# Reshaping an antibody interface against an SHSP domain

The target is an SHSP domain-containing protein from Candidatus Magasanikbacteria.

Target sequence: MAHPYLFDNQNRVESLSDIVGEGELPVDVAETPDTLIVVAPIPGVDPDKIEIHLDGDVLTIRGSRTRELVKTAEHFYSEECFWGDFSRSVILPVEVKADEAEARFKNGMLTLTIPKQTKSHHIPIVVVDEE

Starting antibody Fv, with heavy (H:) and light (L:) chains each numbered sequentially: VH: QVQLVQSGAEVKKPGSSVKVSCKASGGTFLSAVISWVRQAPGQGLEWMGGIDLNKGTTNYAQKFQGRVTITADESTSTAYMELSSLRSEDTAVYYCAREHALKGLDGRGLIWGQGTMVTVSS VL: DIQMTQSPSTLSASVGDRVTITCRASQSIDDDLAWYQQKPGKAPKLLIYKASNLKSGVPSRFSGSGSGTEFTLTISSLQPDDFATYYCQQRDSFPYTFGGGTKVEIK

The predicted pose of the binder on its target:
């Protein structure tokens, strides 16, 4: 017997990503004097499905997460995890040496470290004491 | 920056085995492919095999299948290539090379070790 | 296995010459081709990755082009530092085979 609430859920399109069925990967973007650091939680992602593209100043991370338990589940009391394809594109705030990027995937966390083209761009402002 | 440092030169007898090490310095091997390439004196480059640390799989060129074993120890960031049943034709410089394993970064983070001379003589 | 046919095997040239080296793959490798420079007693040095992308720190006189089965490395104006042996390598599928090399010699 079809459950009437499934029909109502099909009419609740909130964003373009909901329409195409692709999730938005959360990322942190941080820096040190010498490097740009990007961190993304990707637990449960198939390693063969992880793609990292760095084209100019745009970084794109794609992945896919499959929910095996759902295939045998009879009932859900809560559904908050995102499953399926997801991605994120980020415009990098500084120029980087893209061919020196290092990626590490450990404990469900993806960490990218990318050396900057130049070290810190900040020139400290020296406050001179008044006489 | 990551550097690959290989073990020192070796002189071996025909029929014996050699095991060359390749250690990452200033970084780790996580999410990497480590390849082994050799070059006989005055000859070109020859790809022998590699290990994908992200997938845990190895691949060998057919010429070396059955004689070469490639392994890695992630805790020490060290890869190994062992070549058995050595012949004089195996006299060569052996290089390790590292690249990123993740799709989209492949081909760009490629770095080479300094090479290890292996001489096989009776 | 994908065979990489590199030509010429030896090339004599003068400083300032435009030098062209070609590689042909026995089947399509899309853009998964690398170019290396090697000097005697040294490890190979990556010049070009993914057929046309210049590695950081490599002089702009080097360029790569091609896709599918035909690829070209070009040195627009040969410099004294460029006399070396050059190799292509396909990275589309295992085994990652190399071309036979091109030795660029002073004329």

All structures and binding effects described here come from computation, and only experiments could confirm them.

## The heavy-chain loops and the target's strands

The first mutant, H:L30I/H:K103R, is predicted to bind worse than the starting design. Originally, H:L30 in CDR-H1 rests against R104 and K106 (residues without a prefix are the target's). H:K103 in CDR-H3 forms a salt bridge with E51 and pairs its backbone with that of I52. Both mutations keep the chemical class but alter the shape, and the mutant cannot be placed reliably on the target, so neither can be singled out. The starting design stays.

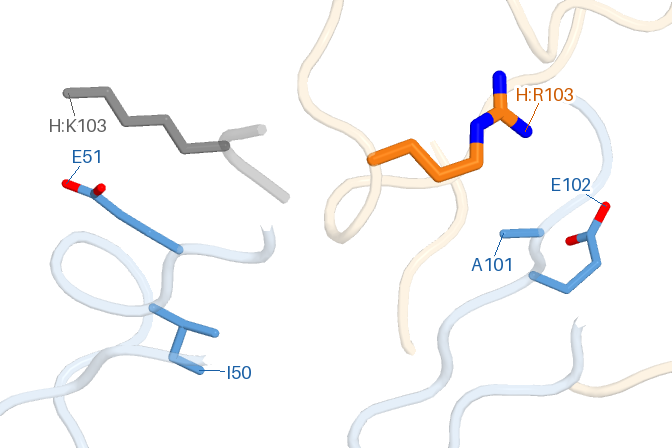
H:K103R near I50, E51, A101 and E102, with the mutant laid onto the earlier pose; in the close-ups, old side chains are gray, new ones orange and target residues blue. These views use one predicted model apiece and draw its polar contacts as dashes; a bond that most other predictions lack is treated as absent in the text.

With H:T28Y/H:L102V, the modelled interface improves. H:T28 has no lasting contact, whereas tyrosine reaches E102 and R104, whose long side chains offer a surface for an aromatic ring. H:L102 touches I50 and I52; the smaller valine keeps both and adds E51 and F105, perhaps by settling more closely into this largely hydrophobic patch. Nearby, H:S31 comes against F105 and H:L30 loses K106. The two mutations share the credit, and this becomes the best design so far.

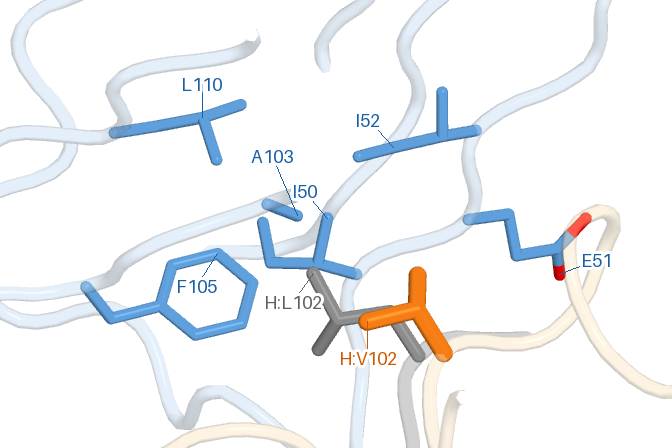
H:L102V among target residues I50, E51, I52, A103 and F105.

## The polar contacts around D99 and E102

H:S31N/H:K55R/H:R98H/L:S56K is predicted to diminish binding sharply. In the best design so far, H:S31 touches F105, H:K55 touches D48, H:R98 forms a salt bridge with E102, and L:S56 lies against K97 while hydrogen-bonding to D99. Histidine is shorter than arginine and mostly uncharged, and lysine at L:56 would put a positive charge near K97. Either could be costly, but no dependable pose emerges to tell us, and the mutant is dropped.

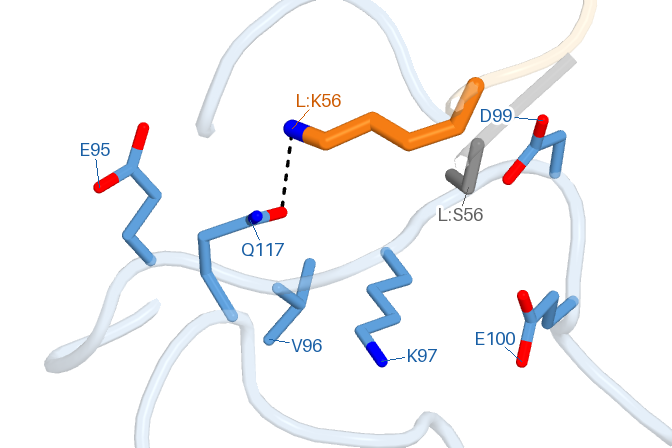
L:S56K beside the target stretch that includes K97, D99 and E100.

H:R98G/L:Y49F is also predicted to be very harmful, leaving the binding position uncertain. Glycine removes the side chain that pairs with E102. Phenylalanine keeps the ring of L:Y49, a framework residue that touches D99, but lacks its hydroxyl. The missing salt bridge seems the likelier cause, although the mutations are not tested apart.

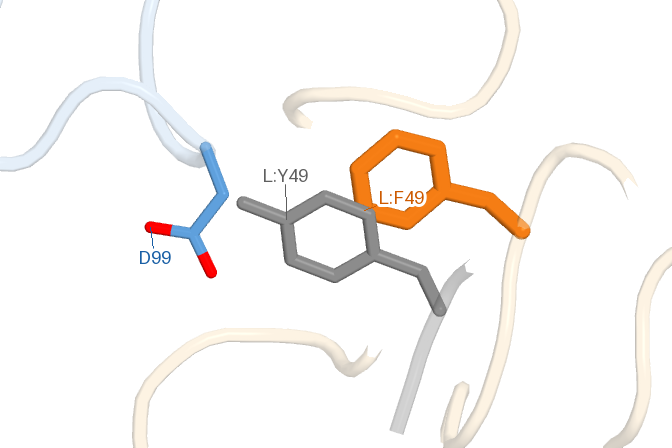
L:Y49F next to target residue D99.

The modelled interaction gets much weaker with H:H100N/H:K103S. H:H100 normally hydrogen-bonds to the backbone of A101 and lies along E102, while H:K103 contacts E51 and the backbone of I52. Both replacements are smaller and polar, so CDR-H3 may lose too much contact surface at once. The new arrangement is too uncertain to inspect.

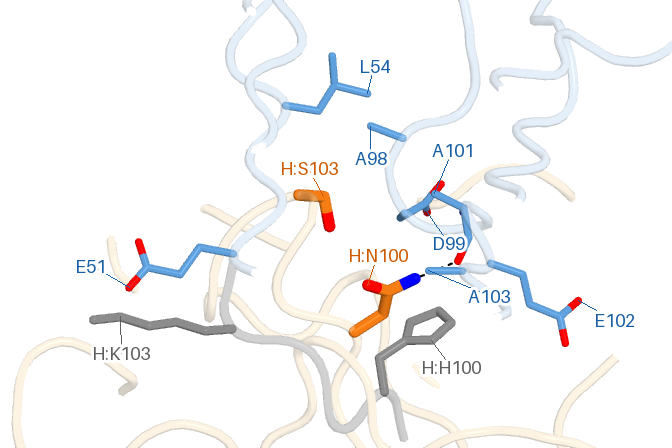
H:H100N/H:K103S with target residues including E51, A101, E102 and A103.

H:S31P/L:S56R is predicted to bind far worse, and no convincing complex forms. Proline restricts the backbone where H:S31 meets F105. Arginine replaces the serine hydrogen-bonded to D99 with a long, positive group near K97. An acidic neighbour such as D99 does not guarantee that a basic side chain will fit, though the proline could equally be responsible.

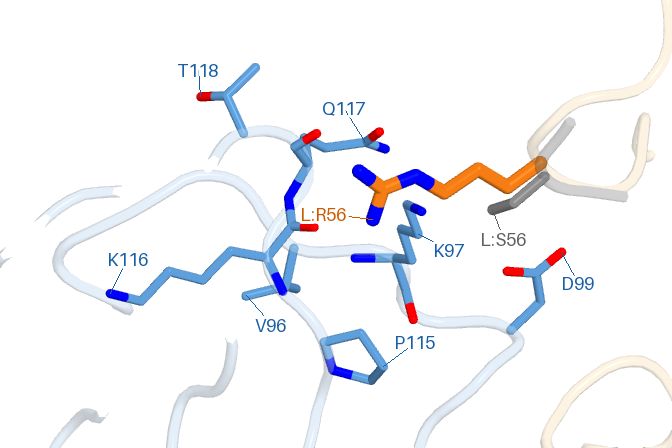
L:S56R near V96, K97 and D99, with the mutant laid onto the earlier pose.

With H:L105V/L:Y49N/L:K55Y/L:S56Y, the modelled interface deteriorates severely. Valine shortens the side chain that touches I52, and the other mutations replace the light-chain residues gathered around D99. In particular, tyrosine cannot reproduce the salt bridge from L:K55. Disturbing this cluster plausibly removes an anchor, but the pose is too doubtful to apportion the loss.

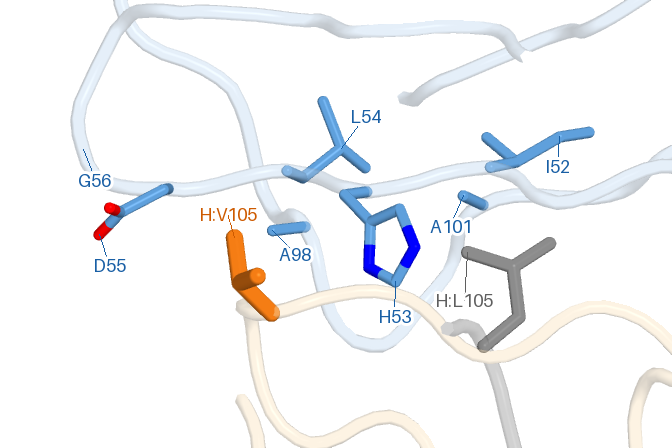
H:L105V near I52, L54, A98 and A101, with the mutant laid onto the earlier pose.

H:Y28K/H:S31Q is predicted to be strongly harmful and likewise has no settled pose. Lysine might complement E102, but it gives up the tyrosine ring and brings a positive charge toward R104. Glutamine needs more room than serine beside F105. The design carrying H:T28Y/H:L102V remains the best so far.

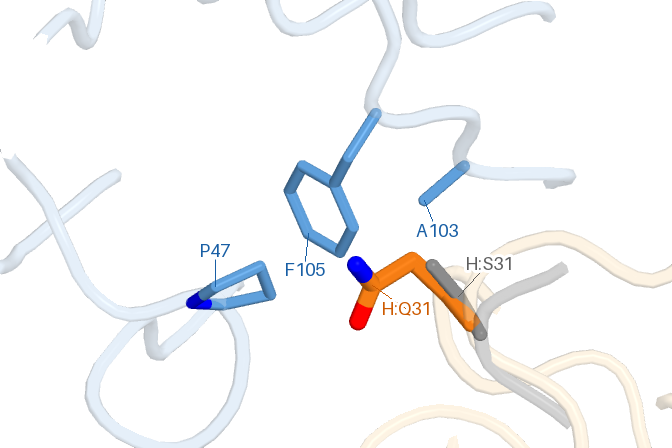
H:S31Q near P47, A103 and F105, with the mutant laid onto the earlier pose.

## CDR-H3 along the A98–A103 stretch

H:G109N is predicted to boost binding. Glycine offers only a backbone hydrogen bond to D99. Asparagine exchanges this for contact with E100 and a hydrogen bond to E102, a natural role for a small amide beside acidic residues. H:H100 also reaches A103, while H:V102 loses E51. Because this is a lone mutation, the predicted gain belongs to it, though shifts in neighbouring residues may contribute. It is carried forward.

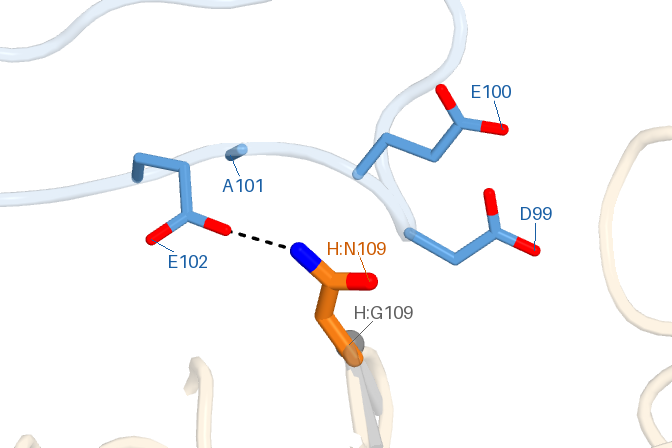
H:G109N beside target residues D99, E100, A101 and E102.

H:K55R/H:H100M/H:A101S/H:L105Y is predicted to bind better still. Where H:K55 simply touches D48, arginine adds a salt bridge to it and a hydrogen bond to the backbone of P47. Methionine gives up the hydrogen bonds of H:H100 but lies along A101, E102 and A103. H:S101 only grazes F105, where alanine had no steady partner.

The tyrosine at H:105 extends leucine's contact with I52 to L54, A98 and A101, and hydrogen-bonds to the backbone of A98. A ring with a polar tip seems well suited to hydrophobic side chains bordered by exposed backbone. Elsewhere, H:S31 bonds to the backbone of F105 and H:N54 touches that residue, while H:N109 loses its contacts with E100 and E102, and L:Y49 leaves D99.

All four mutations are kept, with the credit shared. H:K55R also appeared in an earlier, rejected mutant, which shows how little a combination can reveal about any one member.

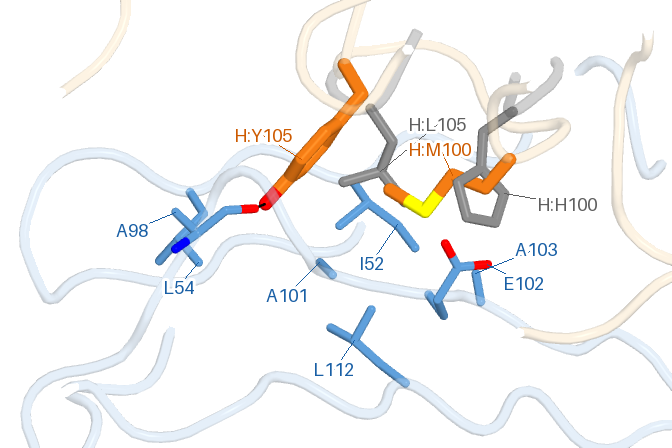
H:L105Y and H:H100M against I52, L54, A98, A101, E102 and A103.

With H:R98I/H:G104N, the modelled interaction gets far weaker and the antibody has no trustworthy placement. Isoleucine cannot form the salt bridge to E102, and asparagine adds bulk where glycine just brushes I52 and H53. Histidine, glycine and isoleucine at H:98 have now all accompanied large predicted losses. That suggests the arginine matters, although it has never been changed alone.

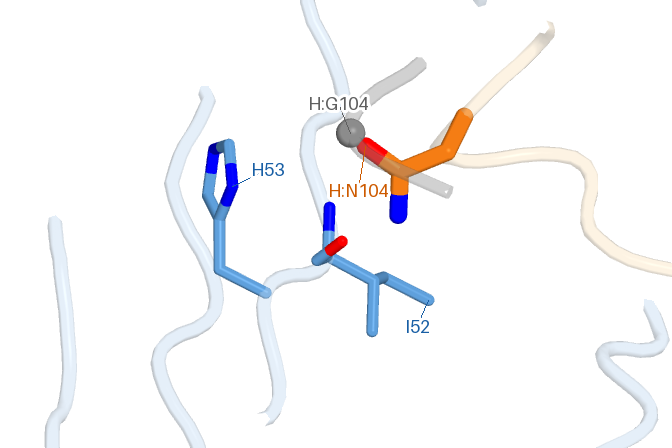
H:G104N beside I52 and H53, with the mutant laid onto the earlier pose.

H:M100L is predicted to diminish binding. Leucine retains E102 and A103 but no longer touches A101. Both side chains are hydrophobic, so the difference is probably one of shape: unbranched, flexible methionine may follow this surface more easily. Methionine stays.

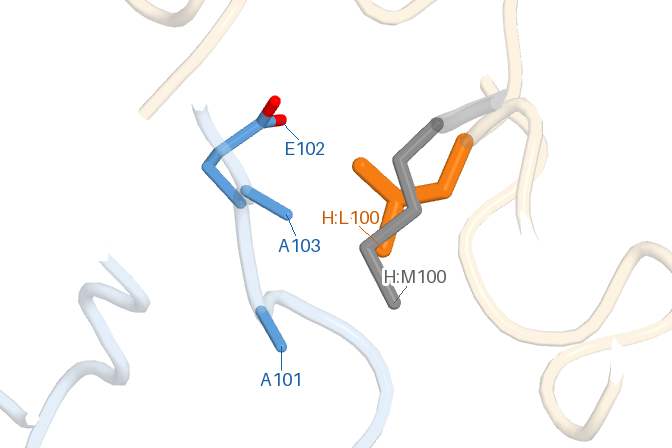
H:M100L against target residues A101, E102 and A103.

## The contacts around R104, I52 and D48

H:Y28W is predicted to be very harmful. Tyrosine by now covers E102, A103 and R104, whereas tryptophan holds no lasting contact with the target. H:R55 also loses its hydrogen bond to P47, although L:K55 gains a salt bridge with D99. This lone mutation shows that being aromatic is not enough in the model. The larger ring may not fit, or the hydroxyl may matter, and tyrosine is retained.

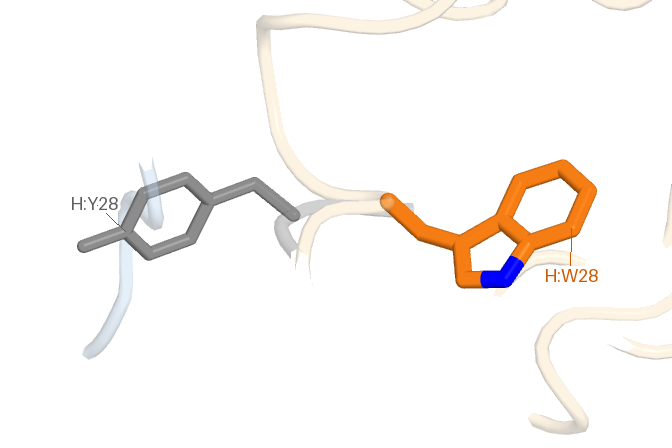
H:Y28W, with the old binder laid onto the new pose and no target residue close enough to be drawn.

H:G104S/H:D106S is predicted to be helpful. Glycine hardly touches I52 and H53, but serine rests against E51 and hydrogen-bonds to the backbone of I52. It effectively takes over from H:K103, which loses those partners along with a hydrogen bond to D48. The exposed edge of a strand suits a small hydrogen-bonding residue.

Neither aspartate nor serine at H:106 has a steady target contact, though removing a negative charge near this acidic surface could help indirectly. L:K55 also gains a salt bridge with D99. The pair is adopted as the best design so far.

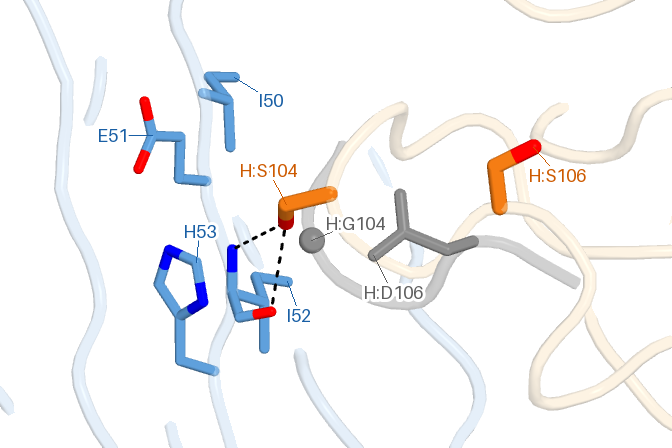
H:G104S/H:D106S with target residues I50, E51, I52 and H53.

The modelled interface deteriorates greatly with H:Y28K/H:S31F. Lysine keeps none of the tyrosine's contacts with E102, A103, R104 and T113. Phenylalanine still touches R104, as serine does, but the hydrogen bond to the backbone of F105 disappears. Both losses may count, and the first echoes the result with tryptophan at H:28. The mutant is set aside.

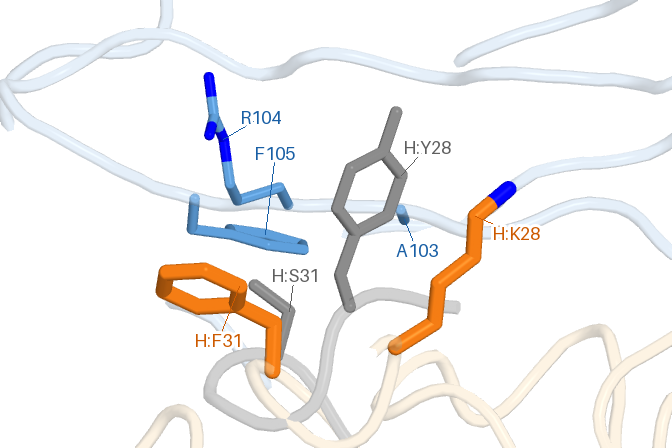
H:Y28K/H:S31F near A103, R104 and F105, with the old binder laid onto the new pose.

H:R108H/L:S56K is predicted to bind much worse. H:R108 links the backbone of L54 with the carboxylate of D99, and L:S56 hydrogen-bonds to D99 through its own backbone. Neither replacement stays in contact. The antibody shifts, gaining backbone bonds to I52 and F105 but losing the contacts of H:Y28 with A103 and T113 and the bond from H:S31 to F105. The new bonds apparently cannot make up for the looser hold on D99 and the displaced CDR-H1.

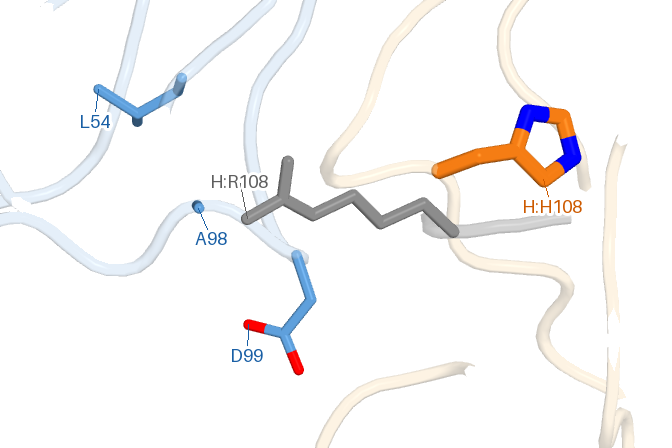
H:R108H near target residues L54, A98 and D99.

With H:N54I/H:R55I, the modelled interaction gets substantially weaker, and no credible pose is found. H:N54 touches F105, so a hydrophobic replacement might look reasonable there. However, isoleucine at H:55 can supply neither the salt bridge to D48 nor arginine's side-chain hydrogen bonding near P47. That is a plausible cause, though a changed CDR-H2 shape cannot be excluded. Neither mutation is kept.

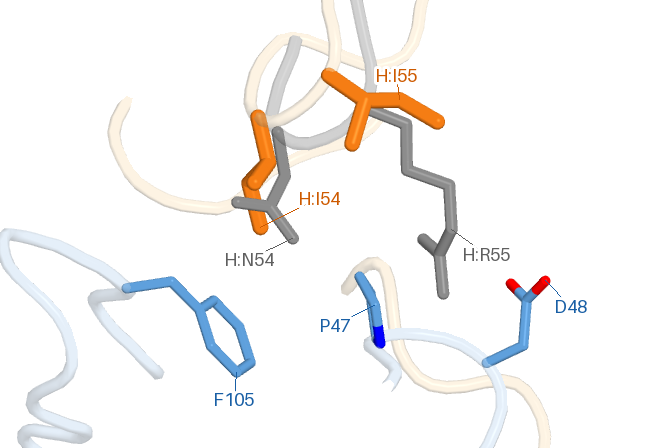
H:N54I/H:R55I near P47, D48 and F105, with the mutant laid onto the earlier pose.

## The assembled interface

The best design overall carries H:T28Y/H:K55R/H:H100M/H:A101S/H:L102V/H:G104S/H:L105Y/H:D106S/H:G109N and an unchanged light chain. It is predicted to bind far better than the start, with a confidently modelled interface.

Final sequence: VH: QVQLVQSGAEVKKPGSSVKVSCKASGGYFLSAVISWVRQAPGQGLEWMGGIDLNRGTTNYAQKFQGRVTITADESTSTAYMELSSLRSEDTAVYYCAREMSVKSYSGRNLIWGQGTMVTVSS VL: DIQMTQSPSTLSASVGDRVTITCRASQSIDDDLAWYQQKPGKAPKLLIYKASNLKSGVPSRFSGSGSGTEFTLTISSLQPDDFATYYCQQRDSFPYTFGGGTKVEIK

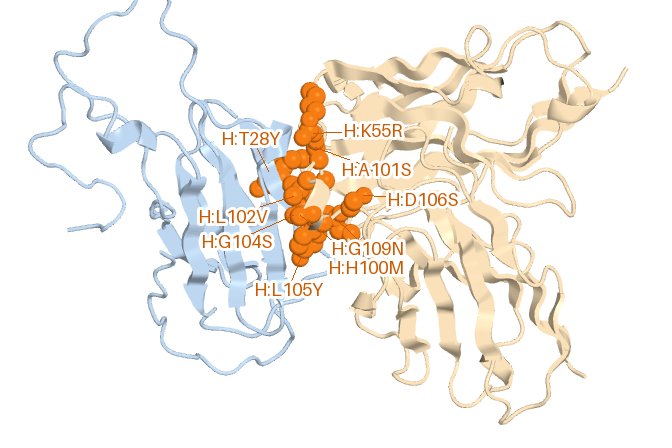
The final complex, with the target in pale blue, the binder in pale orange and the side chains that differ from the start as orange spheres.

## What this target wants from a binder

The predictions favor a positive partner for each of the acidic residues D48, D99 and E102. H:R55 meets D48, H:R98 meets E102, and H:R108 and L:K55 converge on D99, supported by the backbone of L:S56.

Between these anchors, they favor side chains of well-matched shape: compact valine at H:102 against I52 and F105, flexible methionine at H:100 along A101–A103, and tyrosine both at H:105 over I52 and A101 and at H:28 across E102–R104 and T113. Small polar residues suit the exposed backbone, with H:S31 bonding to F105, H:S104 to I52 and H:N109 finally to A101.

The clearest changes to avoid are tryptophan at H:28 and leucine at H:100, each predicted to be harmful alone. Evidence from combined mutations also argues against lysine at H:28, removing the positive anchors, and replacing the serines at H:31 and L:56 with larger or more rigid residues.